# Ranking nanobody variants against a DUF3303 protein

The target is a bacterial DUF3303 domain-containing protein.

Target sequence: MLYMVVEHFKDAAVLEIYRRFREKGRMMPEGLNYVSSWIDTDMKVCYQLMEAENATLFQRWTENWDDLMEFKIVPVRTSAETAAIVERRRTG

Starting nanobody, numbered sequentially rather than by an antibody scheme: EVQLVESGGGLVQPGRSLTLSCAASGFTVSDYIMGWYRQAPGKQRELVAAIGDEYTDYADSVKGRFTISRDNAKNSIYLQMNSLRPEDTALYYCAALHLRIGTRYWGQGTQVTVSS

Nothing here is measured in a lab: the structures and the effect of each replacement are computed predictions.

## CDR3 and the start of CDR2

Step 1 is Leu97Val, in CDR3. If tested, it should come out ahead of the starting design. Leu97 rests against Gln59 on the target's helix, whereas the shorter valine only grazes it. The binder's Ile33 and Tyr37 lose hydrogen bonds to that glutamine, and its Lys63 ends up near the like-charged target Arg60, so the contacts do not explain the gain. This variant becomes the reference, the best design so far and the one on which the next replacement is made.

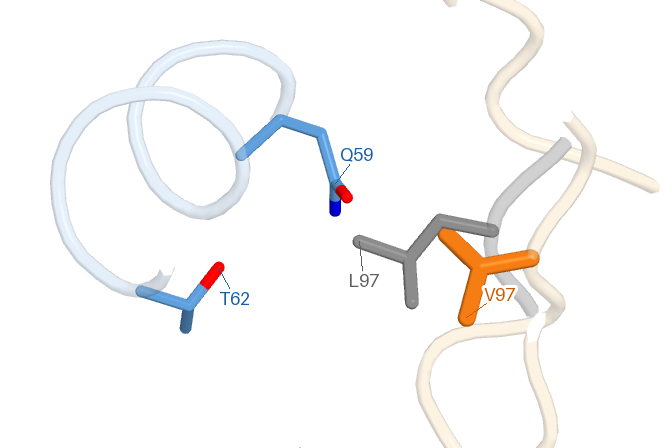
Leu97Val beside target Gln59 and Thr62, with the old side chain gray, the new one orange and target residues blue. The close-ups each come from a single predicted structure, whose polar contacts are dashed; the text follows the consensus of the predictions, so the two can differ.

Step 2 compares Gly102Glu with the reference, and the computed outcome is strongly negative for binding. Gly102 in CDR3 lightly brushes target Phe71, while the glutamate variant cannot be placed on the target with confidence. A charged side chain may fit poorly beside that aromatic ring, or the loop may need glycine's flexibility. Gly102 stays.

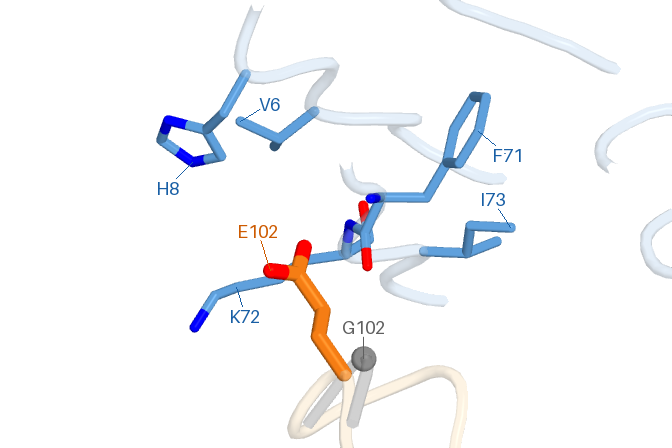
Gly102Glu laid onto the earlier design's pose, near target Phe71, Lys72 and Ile73.

Step 3 combines Ile51Asn in CDR2 with Ile101Val in CDR3, and predicted recognition of the target is far poorer than in the reference. Ile51 has only a glancing contact with target Thr56, as does Ile101 with target Lys72, and the variant gives no reliable complex. Position 51 usually points into a nanobody's core, where asparagine could be disruptive, but the two effects cannot be separated. Neither replacement is kept.

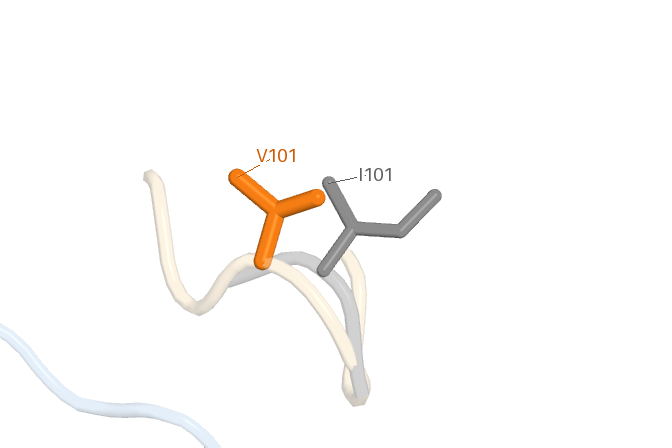
Ile101Val, with no target residue close enough to be drawn.

## CDR2 and the target loop at Glu53 and Asn54

Step 4 is Tyr55Gly, and the predicted verdict is an improved binder. Tyr55 hydrogen-bonds to target Glu53 and lies against both Glu53 and Asn54. Glycine gives this up and merely skims target Asn54 and Thr56. Perhaps the CDR2 turn favors a backbone shape that glycine adopts easily, and this outweighs the ring's contacts. Gly55 joins the reference.

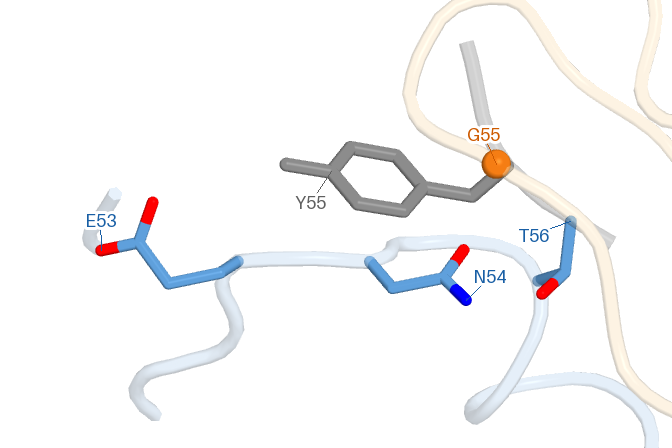
Tyr55Gly beside target Glu53, Asn54 and Thr56.

Step 5 pairs Glu54Asp with Asp57Tyr, and modelled binding strength seems far lower than for the reference. Glu54 sits loosely by target Tyr3 and the stretch from Glu53 to Ala55. Asp57 touches target Leu57 and forms a salt bridge with target Arg60, which a neutral tyrosine cannot do. That is a plausible cause, though the variant has no dependable pose to inspect. The pair is dropped.

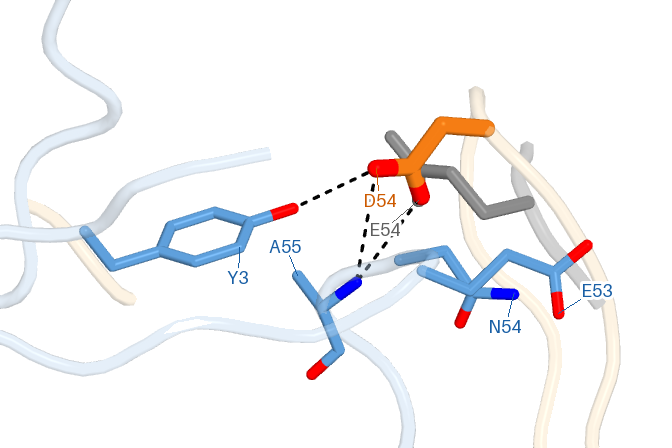
Glu54Asp near target Tyr3, Glu53, Asn54 and Ala55.

Step 6 takes Glu54Asp alone, and modelled in complex with the target, this variant is seemingly a stronger binder. In place of glutamate's loose contacts, the shorter aspartate settles against target Asn54 and hydrogen-bonds to the backbone of target Ala55. The charge is unchanged, so reach is probably what matters. Asp54 enters the reference, and Asp57Tyr becomes the likely cause of the loss in step 5.

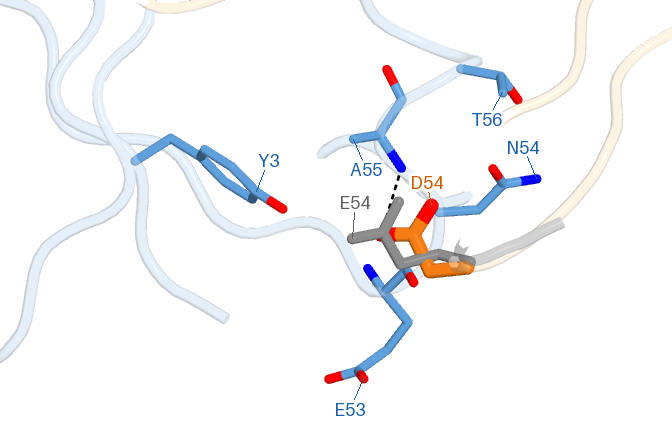
Glu54Asp among target Tyr3, Glu53, Asn54, Ala55 and Thr56.

## CDR3 between the target's helix and strand

Step 7 makes Val97Trp and Ile101Glu together. If tested, the pair should come out ahead of the reference. Where valine hardly reaches target Gln59, tryptophan lies against Phe58, Gln59 and Thr62 on the target's helix and Ile73 on its strand. Position 101 only brushes target Lys72, before and after.

The binder's Tyr37 also regains its hydrogen bond to target Gln59, while Asp54 loses its bond to target Ala55. A large ring bridging helix and strand is an appealing explanation, but neither replacement is tried alone, so the credit belongs to the pair. Both are carried forward.

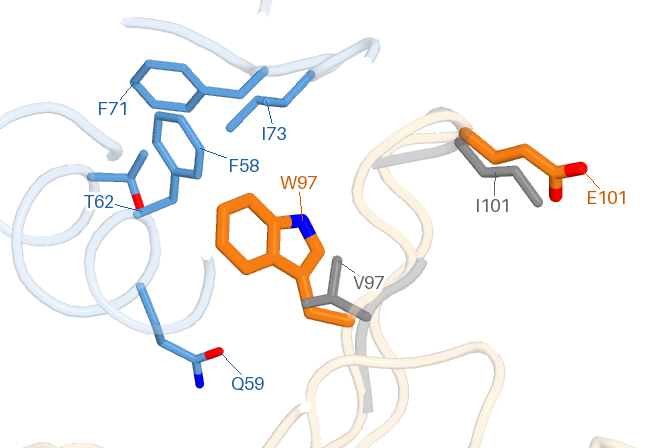
Val97Trp and Ile101Glu with target Phe58, Gln59, Thr62, Phe71 and Ile73.

Step 8 sets Arg100Gly against this new reference, and the computed outcome is negative for binding. The backbone-to-backbone hydrogen bond with target Ile73 survives, but arginine's packing against target Val74 disappears. The lost contact or a floppier loop could be responsible, and Arg100 stays.

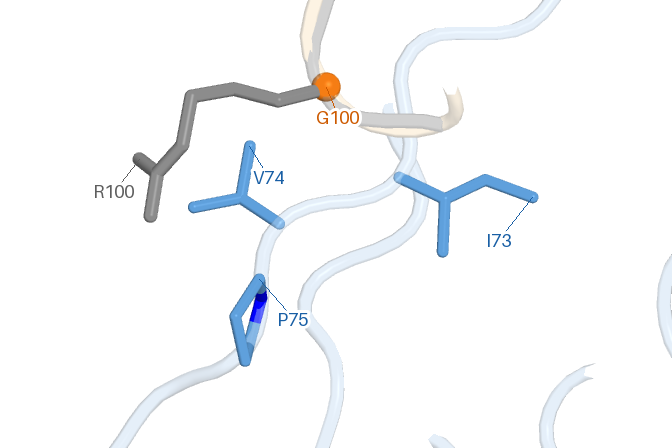
Arg100Gly beside target Ile73, Val74 and Pro75.

## CDR1 and CDR2 at the start of the helix

In step 9, the Ile33Val variant, predicted recognition is poorer than in the reference. Ile33 in CDR1 covers target Ala55 and Thr56, whereas valine, one carbon smaller, meets target Thr56 and Gln59. The extra reach toward Ala55 appears useful, so the chemistry of two similar hydrophobic residues may matter less here than their length. Ile33 is retained.

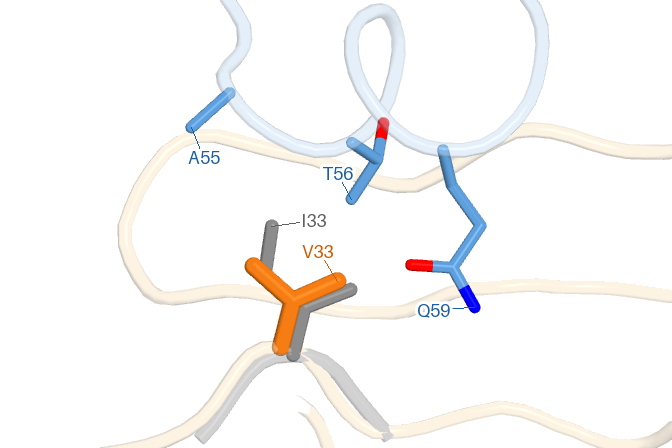
Ile33Val against target Ala55, Thr56 and Gln59.

Step 10 combines Ile33Ser with Asp54Gly, and the predicted verdict is an impaired binder. Serine trades the packing on target Ala55 and Thr56 for a hydrogen bond to Gln59, while the binder's Tyr37 loses its hold on that glutamine. Gly54 only skims target Glu53 and Asn54, where aspartate rests firmly on Asn54. Either loss of packing could contribute, and neither replacement is kept.

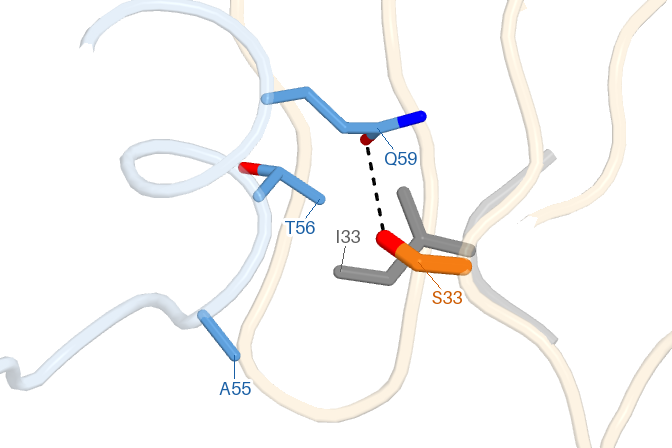
Ile33Ser against target Ala55, Thr56 and Gln59.

Step 11 is Gly55Tyr, restoring the starting residue, and modelled binding strength seems far lower than for the reference. Unlike the lightly touching glycine, tyrosine leans on target Asn54 and hydrogen-bonds to the backbone of target Glu53. However, the binder's framework residues Tyr37 and Leu47 stop packing against target Gln59. The ring may win local contacts at the expense of the overall fit, consistent with step 4. Gly55 stays.

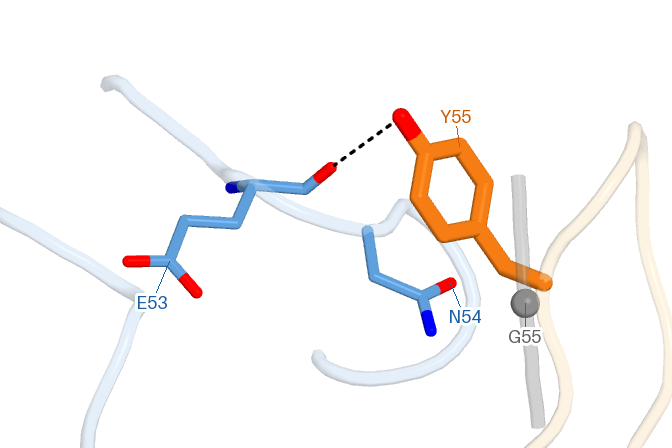
Gly55Tyr beside target Glu53 and Asn54.

## CDR3 and CDR2 along the strand and helix

Step 12 is Arg100Asp, which in the modelled complex is seemingly a much weaker binder than the reference. Aspartate keeps both the backbone bond to target Ile73 and the packing on target Val74, so the contacts do not account for the drop. Charge reversal may matter, particularly next to the binder's own Glu101. Arginine now outranks both glycine and aspartate, and it remains.

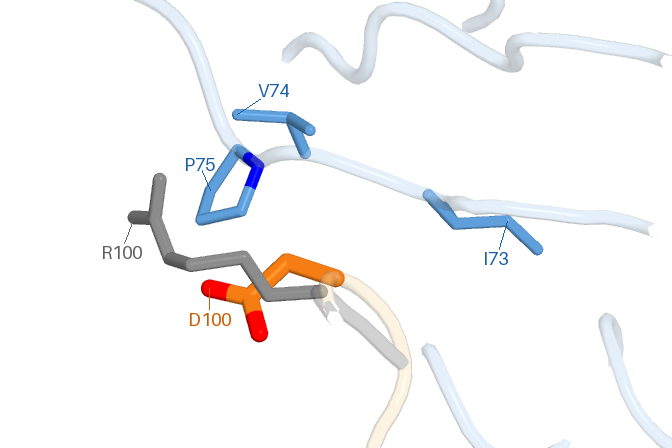
Arg100Asp beside target Ile73, Val74 and Pro75.

Step 13 is Tyr58Phe in CDR2, which, if tested, should come out level with the reference. Both residues make a backbone hydrogen bond with target Arg60, so the tyrosine hydroxyl appears to contribute little. With nothing gained, Tyr58 stays.

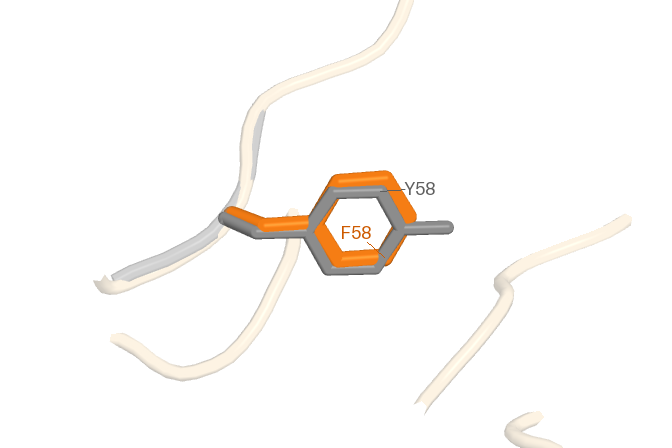
Tyr58Phe, with no target residue near enough to be drawn.

Step 14 compares Arg104Leu in CDR3 with the reference, and the computed outcome is negative for binding. Arginine lightly touches target Gln59 and Thr62, while leucine makes no consistent contact. A long, charged side chain may suit this polar face of the helix: in the starting design, Arg104 forms a salt bridge with target Asp66. Leucine is not adopted.

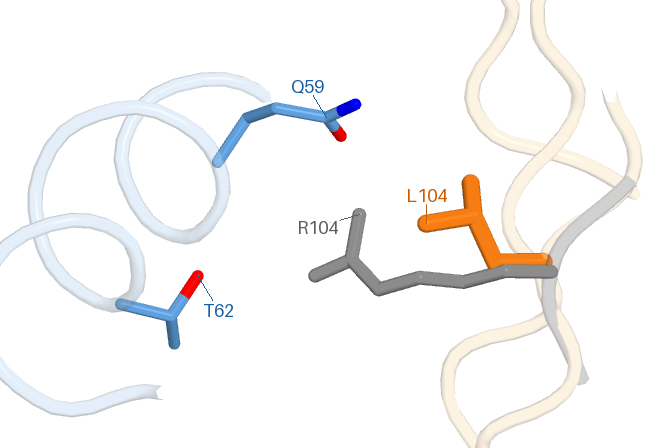
Arg104Leu near target Gln59 and Thr62.

In step 15, the Ile51Tyr variant, predicted recognition is about equal to that of the reference. Either side chain only grazes target Thr56. The position seems to accept a large aromatic residue, though that does not settle whether asparagine causes the trouble in step 3. The reference keeps Ile51.

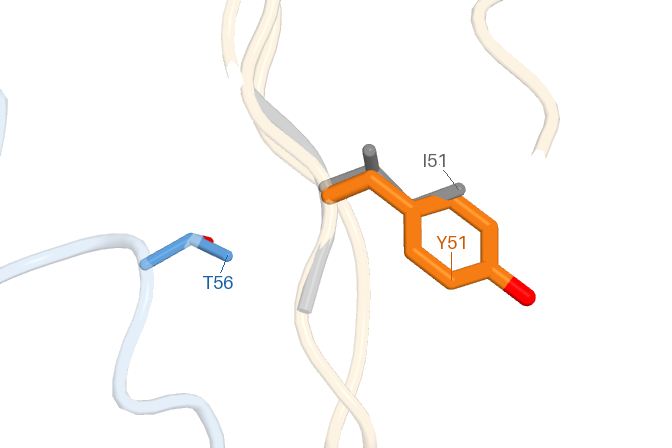
Ile51Tyr near target Thr56.

Step 16 is Ala50Val in CDR2, and the predicted verdict is a roughly equivalent binder. Alanine sits against target Thr56, and valine keeps that contact while also reaching target Gln59. There appears to be room for a little more bulk but no clear reward for it, so Ala50 stays.

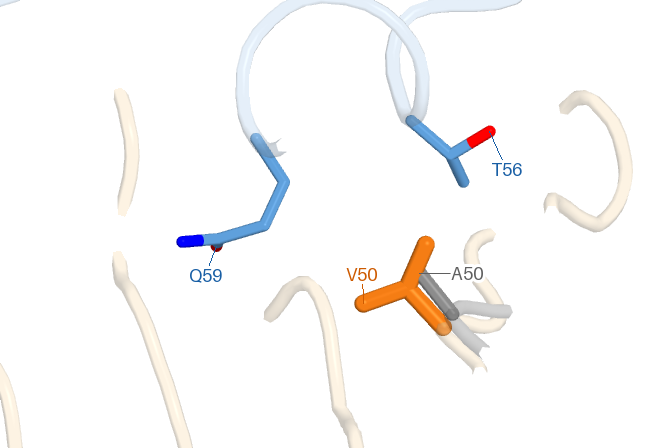
Ala50Val against target Thr56 and Gln59.

Step 17 joins Leu99Thr and Arg104Tyr in CDR3, and modelled binding strength seems far lower than for the reference. Threonine preserves the backbone bond to target Ile73 but loses leucine's hydrophobic packing there. Tyr104 brushes target Gln59 and no longer reaches Thr62, and the binder's Tyr37 stops packing on that glutamine. Step 14 suggests that losing Arg104 carries a cost, so the drop cannot be assigned to position 99 alone. Both replacements are discarded.

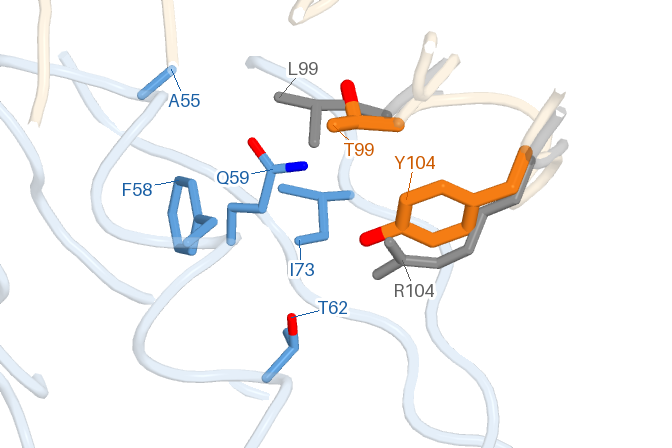
Leu99Thr and Arg104Tyr with target Ala55, Phe58, Gln59, Thr62 and Ile73.

## The whole interface

The best design overall is the reference from step 7, carrying Glu54Asp, Tyr55Gly, Leu97Trp and Ile101Glu relative to the start. It is predicted to bind far better than the starting nanobody, although its interface is modelled with only moderate confidence.

Final sequence: EVQLVESGGGLVQPGRSLTLSCAASGFTVSDYIMGWYRQAPGKQRELVAAIGDDGTDYADSVKGRFTISRDNAKNSIYLQMNSLRPEDTALYYCAAWHLREGTRYWGQGTQVTVSS

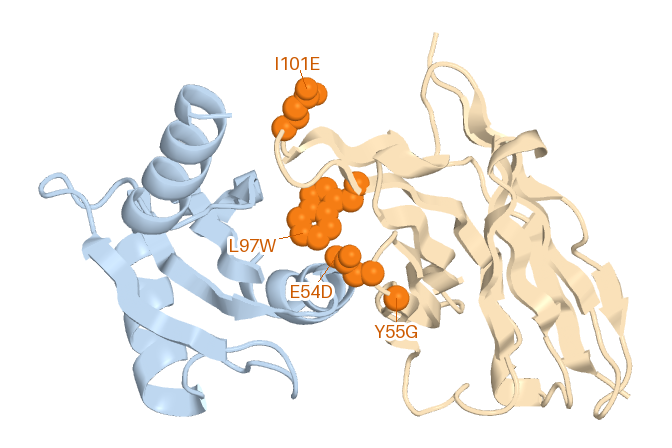
The final complex, with the target pale blue, the binder pale orange and side chains that differ from the start as orange spheres.

Along the target's helix, the predictions favor a binder with isoleucine at 33 against target Ala55 and Thr56, framework Tyr37 and Leu47 against target Gln59, and an acidic residue at 57 to pair with target Arg60. At the neighboring target loop, they favor a short aspartate at binder position 54, followed by glycine at 55.

In CDR3, they favor tryptophan at 97 spanning helix and strand, seen here only together with Glu101. Leu99 and Arg100 pair their backbones with target Ile73 while their side chains cover Ile73 and Val74, and arginine is preferred at 104. Binder positions 50, 51 and 58 tolerate valine, tyrosine and phenylalanine, respectively, without benefit.

The predictions argue against shortening Ile33, placing tyrosine at 55 or probably 57, and putting an acidic residue at 100 or 102. They also warn against judging a replacement by its local contacts alone: Tyr55 engages the target more than glycine does, yet ranks lower in both comparisons.